# Side-chain swaps in a minibinder against a DNA polymerase delta zinc-finger protein

A binder at this site has to cover nonpolar side chains on a helical surface while accommodating the acidic and amide groups among them, which are costly to strip of water without a partner. The target was a C4-type zinc-finger of DNA polymerase delta domain-containing protein from Strongyloidea, possibly a single domain of it, and the binder was an 80-residue, three-helix design. All structures here were modelled, so every effect on binding is a prediction and not a measurement.

Target sequence: MVTCLGCKAVLKDQTRAVCDFCIKNGKLPEIYATRIANVNILERHFSRLWTECQNCAKTMHDKVSCAARDCPIFYMRQKVRGDLQEAHTALNRFGDSSW

Starting binder: DYYYDELRRYQNEALALLQRMLRRGGYSQDEMMEAVNIIKMIRKLLKIVKENGDDPEAIRYVDRERRRVYRLLADLLENN

Modelled complex:
Amino acid sequence: MVTCLGCKAVLKDQTRAVCDFCIKNGKLPEIYATRIANVNILERHFSRLWTECQNCAKTMHDKVSCAARDCPIFYMRQKVRGDLQEAHTALNRFGDSSW
Amino acid sequence: DYYYDELRRYQNEALALLQRMLRRGGYSQDEMMEAVNIIKMIRKLLKIVKENGDDPEAIRYVDRERRRVYRLLADLLENN
């Protein structure tokens, strides 16, 4: 089920990001701004967490592979990674097409 | 990278403008959608920099297109 990013109604055209009602009411710029702002926040958080793990492993450019079960930074990194993937999925529904 | 940081800075400016338009009101749908489209253009360039940063032709495209996007943003800011 694909739902409108603005009002969460089930979409007739499942390739779209927002329903015709939200577009007719001029909500598209607000919905997009909210999604971009969320992605920016999550990207910043993930970058900070990634850098902390690189410092802990004493690497500058290598992949972070640490999975310490007792490390709160590992769990935070995993949560933010999941949230970021969801946020990008939602944002990608706006596509490259002009509106 | 220099292009990445610069493009991120302009994305933040464009988002701040859009958020200001939304908060204050009195802007046309076309003006707000222009800001949306500028952000989309910047994000497309960010993706190219991230994925094709080693390709000289991709970076030349980014360099050319970023100048056009910056001019569009500057014009929008002057009018608002």

Each candidate was made from the template, meaning the best design up to that point, and compared with it. Residues belong to the binder unless marked as the target's.

## Binder helices 1 and 2

The first candidate carried Q19->L, at a helix 1 glutamine that only grazed target A37. Computed binding was essentially unchanged, and the swap was not kept. The leucine brushed target A33 instead, probably too lightly to gain from its nonpolar surface.

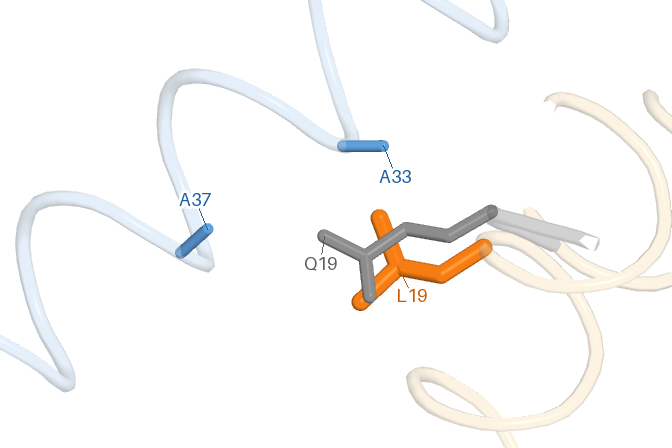
Q19->L near target A33 and A37, with the old side chain in gray, the new one in orange and target residues in blue. Here and below, any dashes link polar atoms that lie close in one sampled model; the text follows the consensus of the predictions, so the two can differ.

N37->E placed an acid on helix 2, where the asparagine had marginal contact with target W99. The modelled interface held level, leaving the template as it was. The glutamate stayed at the fringe of that tryptophan, where water could presumably surround its charge. Elsewhere, Q11 lost its hydrogen bond to target N40 and L15 its contact with target A37, at no evident net cost.

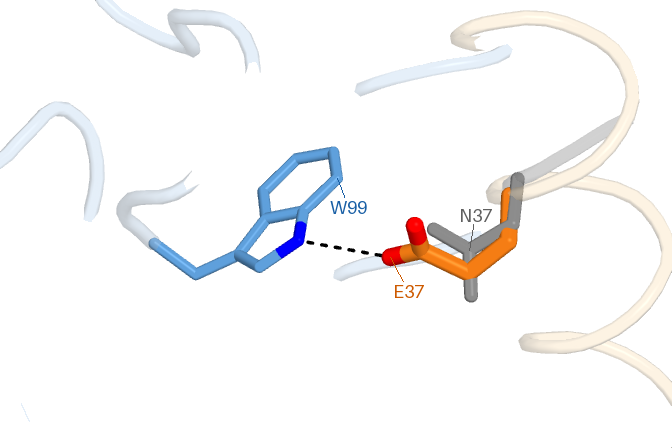
N37->E beside target W99.

In L18->M, a helix 1 leucine resting against target A33 became a longer, unbranched residue. Computed binding went down. The methionine reached both target A33 and I36, but the binder shifted: despite some new contacts, L15 left those same residues and R8 lost its salt bridge to target E43. The added reach may have displaced a neighbor that already fitted well.

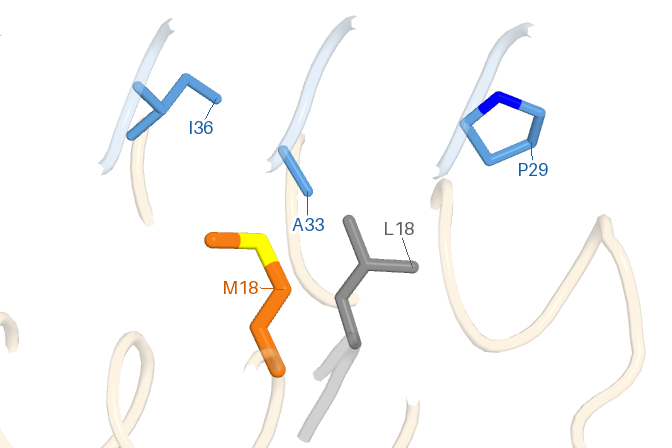
L18->M with target P29, A33 and I36.

R8->I + R43->K replaced the helix 1 arginine paired with target E43 and the helix 2 arginine lying against target I36 and L91. The modelled interface deteriorated. In a shifted pose, I8 scarcely reached target R44, while K43 took over the salt bridge to target E43 and met target W99. L15 again slipped off target A33 and I36, a possible cause that could not be assigned to either swap alone.

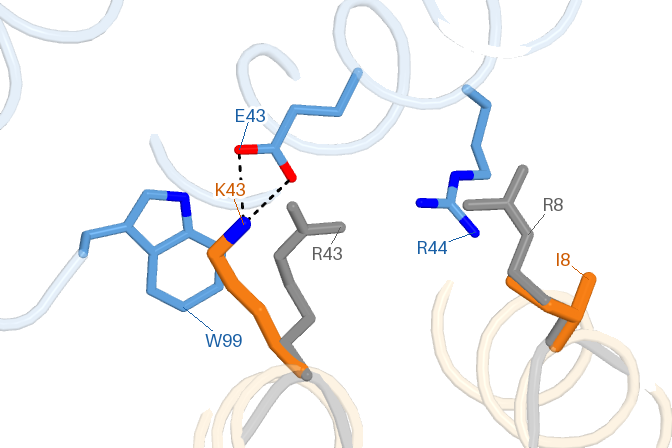
R8->I + R43->K with target E43, R44 and W99, the old binder superimposed on the new pose.

Q19->R put a positive charge at the glutamine bordering target A37. Computed binding went down sharply. The arginine itself made only the same faint contact, but M33 and V36 lost target W99, and K40 lost its hydrogen bond to the backbone of target G95. Since leucine had been tolerated, arginine's charge or length may have been responsible, although the local contacts did not explain these distant losses.

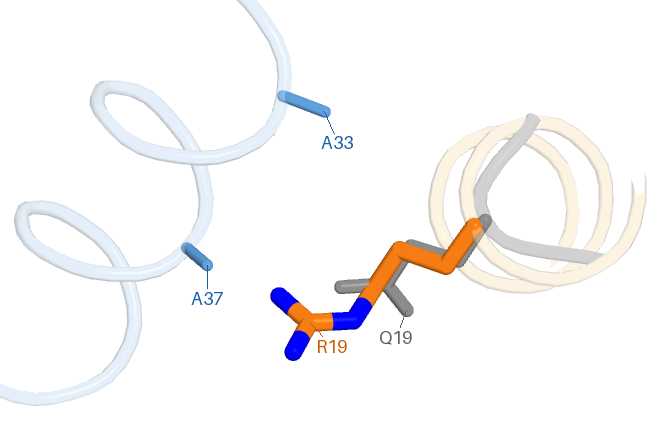
Q19->R near target A33 and A37.

With N37->Q, the amide at the edge of target W99 was lengthened by one carbon. There was no appreciable change in computed binding, and the starting design remained the template. Glutamine behaved as glutamate had, skimming the tryptophan while the same Q11 and L15 contacts disappeared. In this pose, position 37 seemed to contribute little.

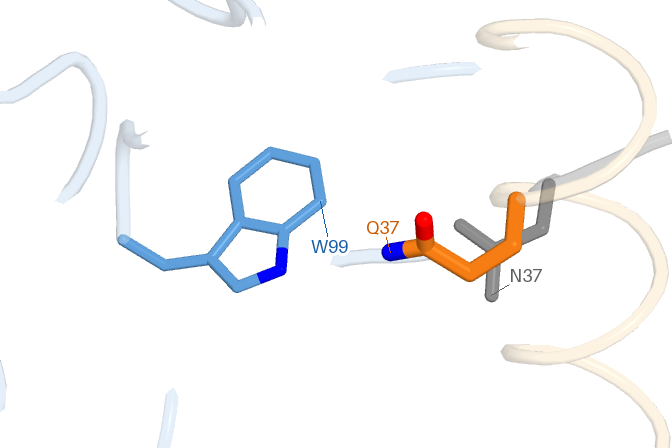
N37->Q beside target W99.

R8->Y + Q11->N altered the helix 1 residues that formed a salt bridge with target E43 and a hydrogen bond with target N40, respectively. The modelled interface improved, and this candidate became the template. Y8 lay against target E43 and hydrogen-bonded to it, and N11 kept the bond to target N40. R43 left target L91 to form a hydrogen bond with target N40 and a salt bridge with target E43. This fuller polar network plausibly explained the gain, though neither swap was tested alone.

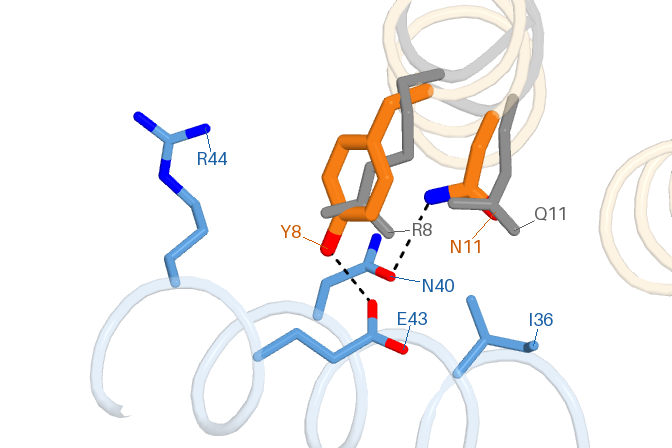
R8->Y + Q11->N with target I36, N40, E43 and R44.

I39->K exchanged a helix 2 isoleucine that sat against target Y32 and I36. The modelled interface deteriorated severely. The binder could no longer be placed reliably, so no new contacts could be read. A likely reason is that lysine brought an unpaired charge into a nonpolar contact.

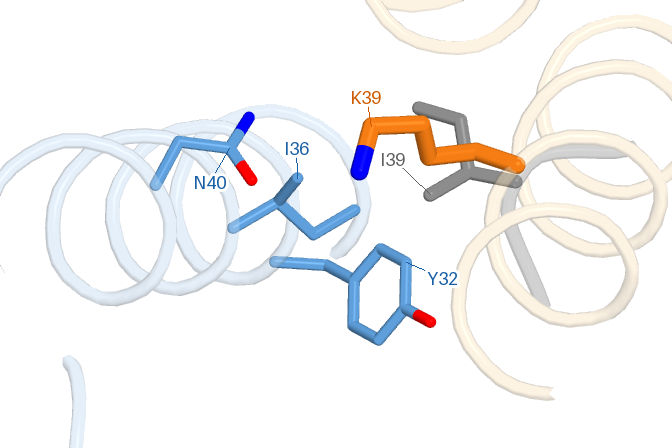
I39->K with target Y32, I36 and N40.

## Binder helix 3

L77->K changed a leucine near the binder's C-terminus that had no consistent contact with the target. Computed binding went up, and the swap joined Y8 and N11 in the template. The lysine formed a salt bridge with target E30, hydrogen-bonded to target T34 and lay along target A33 and T34. It probably suited this spot because its hydrocarbon stem could cover small residues while its charged tip reached the acid.

The pose also shifted. Y27, in a loop, gained a hydrogen bond and close contact with target E30, and M32 met target A33, whereas Y8 and N11 let go of target E43 and N40. Helices 2 and 3 now formed most of the binding face.

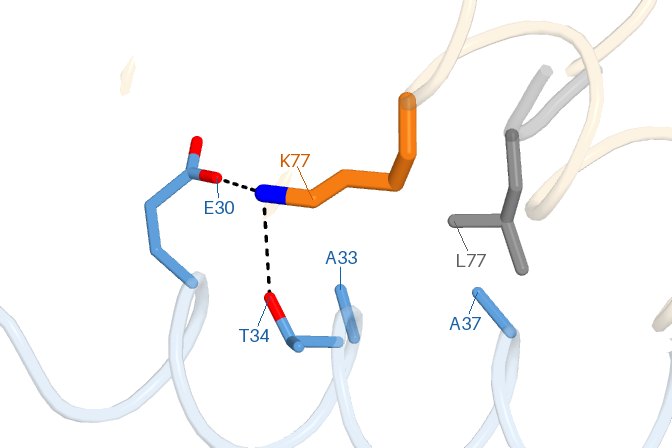
L77->K with target E30, A33, T34 and A37, the old binder superimposed on the new pose.

L73->I moved the branch point of a side chain that now covered target A33 and I36. Computed binding went down steeply. The isoleucine had no lasting target contact, and the binder adopted a different pose. Because the two residues are equally large and both nonpolar, shape was the likely cause, perhaps together with isoleucine's weaker preference for helices.

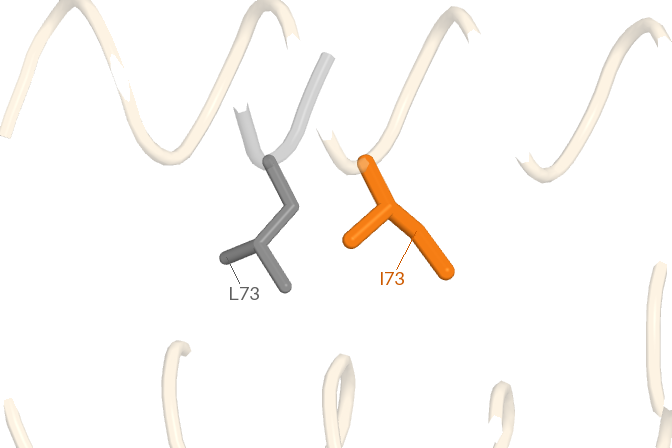
L73->I, with the old binder superimposed on the new pose and no target residue near enough to draw.

## Binder helix 2 and the preceding loop

Q29->R lengthened a residue at the start of helix 2 that lightly touched target G26 and P29. The modelled interface was neither better nor worse, and the template kept its glutamine. Arginine settled more closely on target G26, a contact apparently too peripheral to matter.

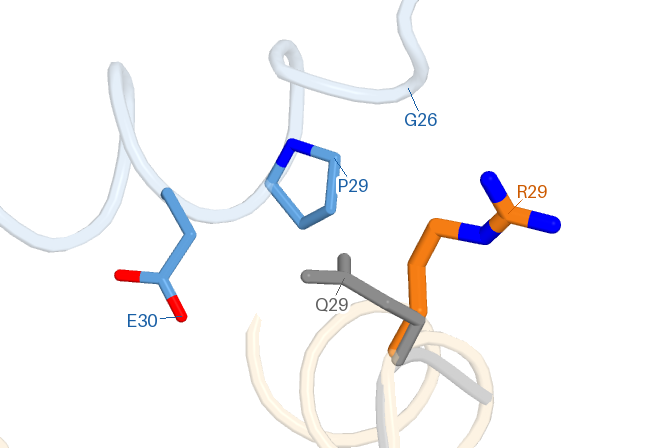
Q29->R with target G26, P29 and E30.

Farther along the helix, K47->R replaced a lysine that hydrogen-bonded to target N92 and paired with target D96. Computed binding stayed about the same, so the swap was not carried forward. Arginine preserved the salt bridge without the hydrogen bond, suggesting that positive charge was the more useful feature here.

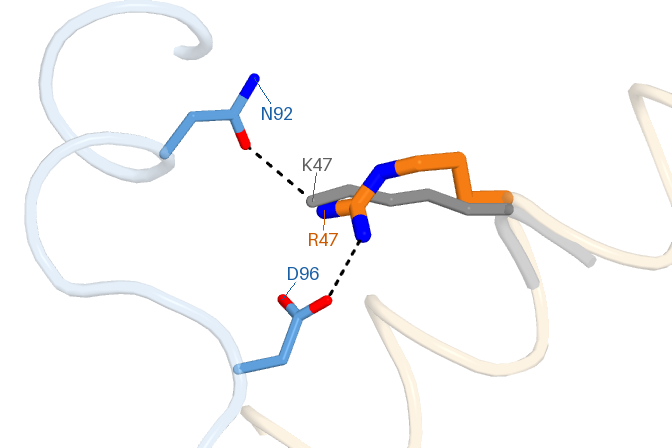
K47->R with target N92 and D96.

K40->D + K77->S exchanged two lysines for shorter residues. K40 had lain against target Y32 and W99 and bonded to the backbone of target F94 and G95, while K77 had engaged target E30, A33 and T34. The modelled interface deteriorated. D40 still touched both aromatic rings and, like R43, gained a hydrogen bond to target Y32, but the backbone bonds were gone. S77 only skimmed target A33, Y27 lost target E30, and M32 lost target A33. Either swap could have been costly, since aspartate cannot donate to backbone carbonyls and serine cannot form a salt bridge.

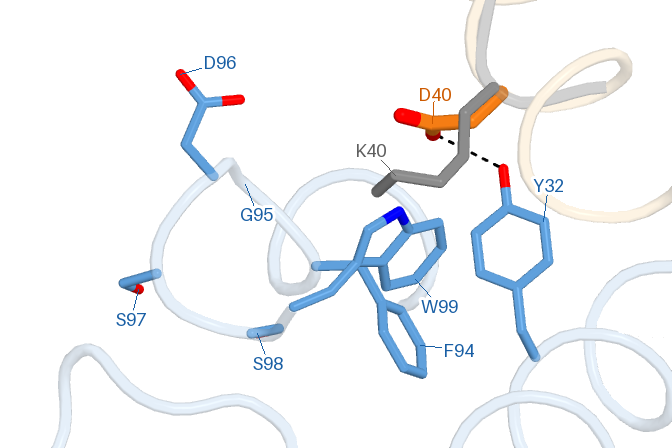
K40->D with target Y32 and the target segment from F94 to W99.

Y27->L + K47->A substituted nonpolar residues for the tyrosine bonded to target E30 and the lysine that engaged target N92 and D96. Computed binding went down by a wide margin. Neither new residue held a target contact, and N37 left target S98 and traded its bond to the backbone of target W99 for one to the side chain. Releasing polar anchors at both ends of helix 2 probably caused the decline, but their shares could not be separated.

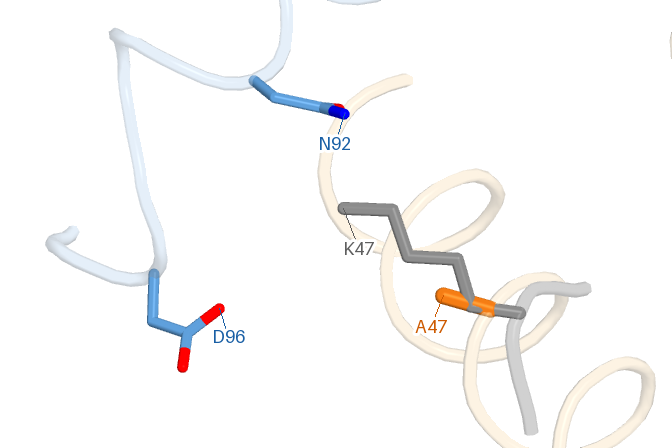
K47->A with target N92 and D96.

N37->E was then tried in the current template, where the asparagine rested on target S98 and hydrogen-bonded to the backbone of target W99. The modelled interface deteriorated greatly. Glutamate made no stable contact, and the binder took up another pose. The swap had been harmless when this position was marginal, but here it may have removed a useful amide and brought negative charge toward the target's acidic tail.

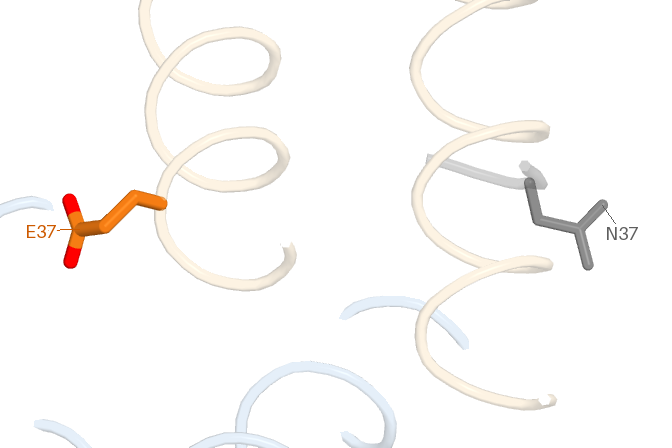
N37->E, with the old binder overlaid on the new pose and no target residue within drawing range.

Y27->W + R43->Q changed the tyrosine at target E30 and an arginine that now hydrogen-bonded to target H88 and N92 and leaned on target L91. Computed binding went down. Tryptophan found no steady partner, M32 lost target P29 and A33, and N37 lost target S98. Q43 remained well engaged, bonding to target Y32, N92 and the backbone of target L91. The contacts pointed toward the missing tyrosine hydroxyl, but the paired swaps left that unproven.

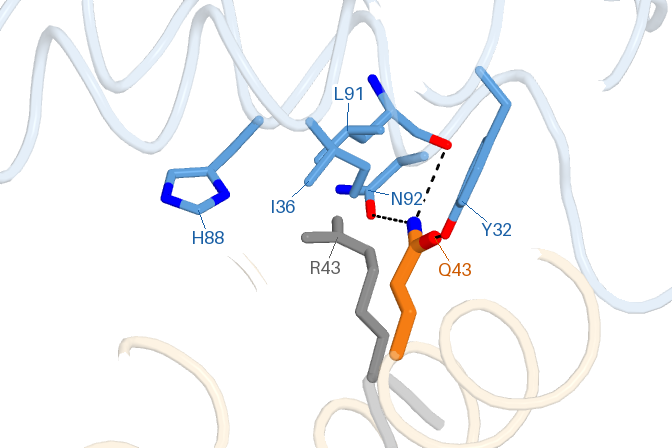
R43->Q with target Y32, I36, H88, L91 and N92.

R43->E reversed the charge of the same arginine beside target H88, L91 and N92. The modelled interface deteriorated. The glutamate gave up those contacts and only grazed target Y32. It probably lacked both arginine's reach and the hydrogen-bond donor that glutamine had offered.

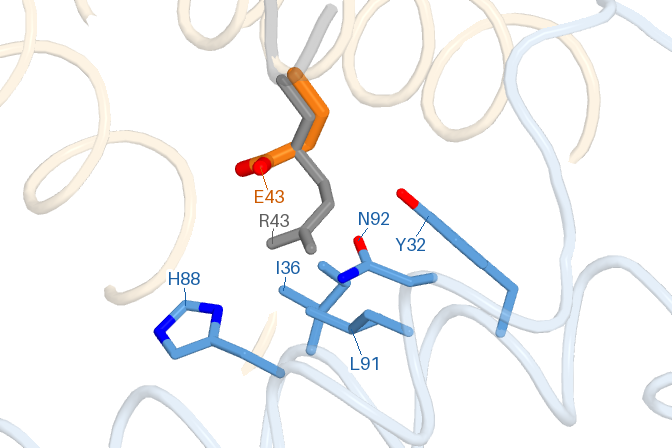
R43->E with target Y32, I36, H88, L91 and N92.

## The complete interface

The best design carried R8->Y + Q11->N + L77->K. Its computed binding was far above that of the starting design, and its interface was predicted with confidence.

Final binder: DYYYDELYRYNNEALALLQRMLRRGGYSQDEMMEAVNIIKMIRKLLKIVKENGDDPEAIRYVDRERRRVYRLLADLKENN

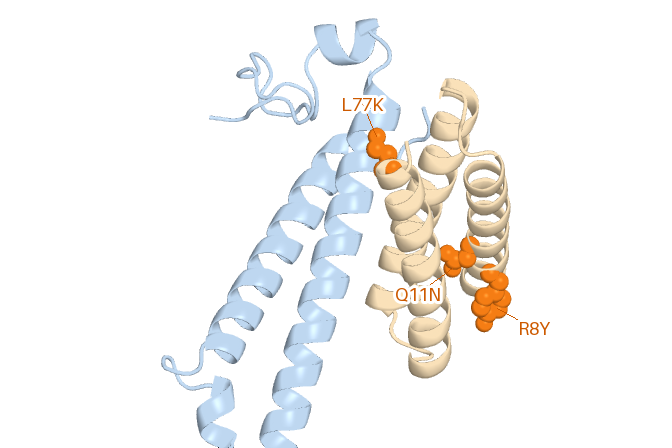
The whole final complex, with the target in pale blue, the binder in pale orange and side chains that differ from the start as orange spheres.

The predictions favored a nonpolar center, with M32, M33, V36, I39, Y70 and L73 covering target P29, Y32, A33, I36, V39 and W99. Of these, only positions 39 and 73 were swapped, and they favored a nonpolar side chain and leucine's particular shape, respectively. A74 against target A37 and N40, and the salt bridge from R66 to target E43, also went untested. Y8 and N11 had helped as a pair in the earlier pose but lay outside the final interface.

Around that center, the predictions favored hydrogen-bond donors and long, positively charged side chains. The clearest cases were lysine at 77 for target E30 and T34, asparagine at 37 for the target's tail, and arginine at 43 for target H88 and N92. Support for tyrosine at 27, lysine at 40 and either lysine or arginine at 47 rested largely on paired swaps. The models disfavored lysine at 39, isoleucine at 73 and glutamate at 37 or 43 in the final pose, as well as methionine at 18 and arginine at 19 in the starting pose. A position's predicted tolerance could change when the binder moved, so it needed checking again after a shift.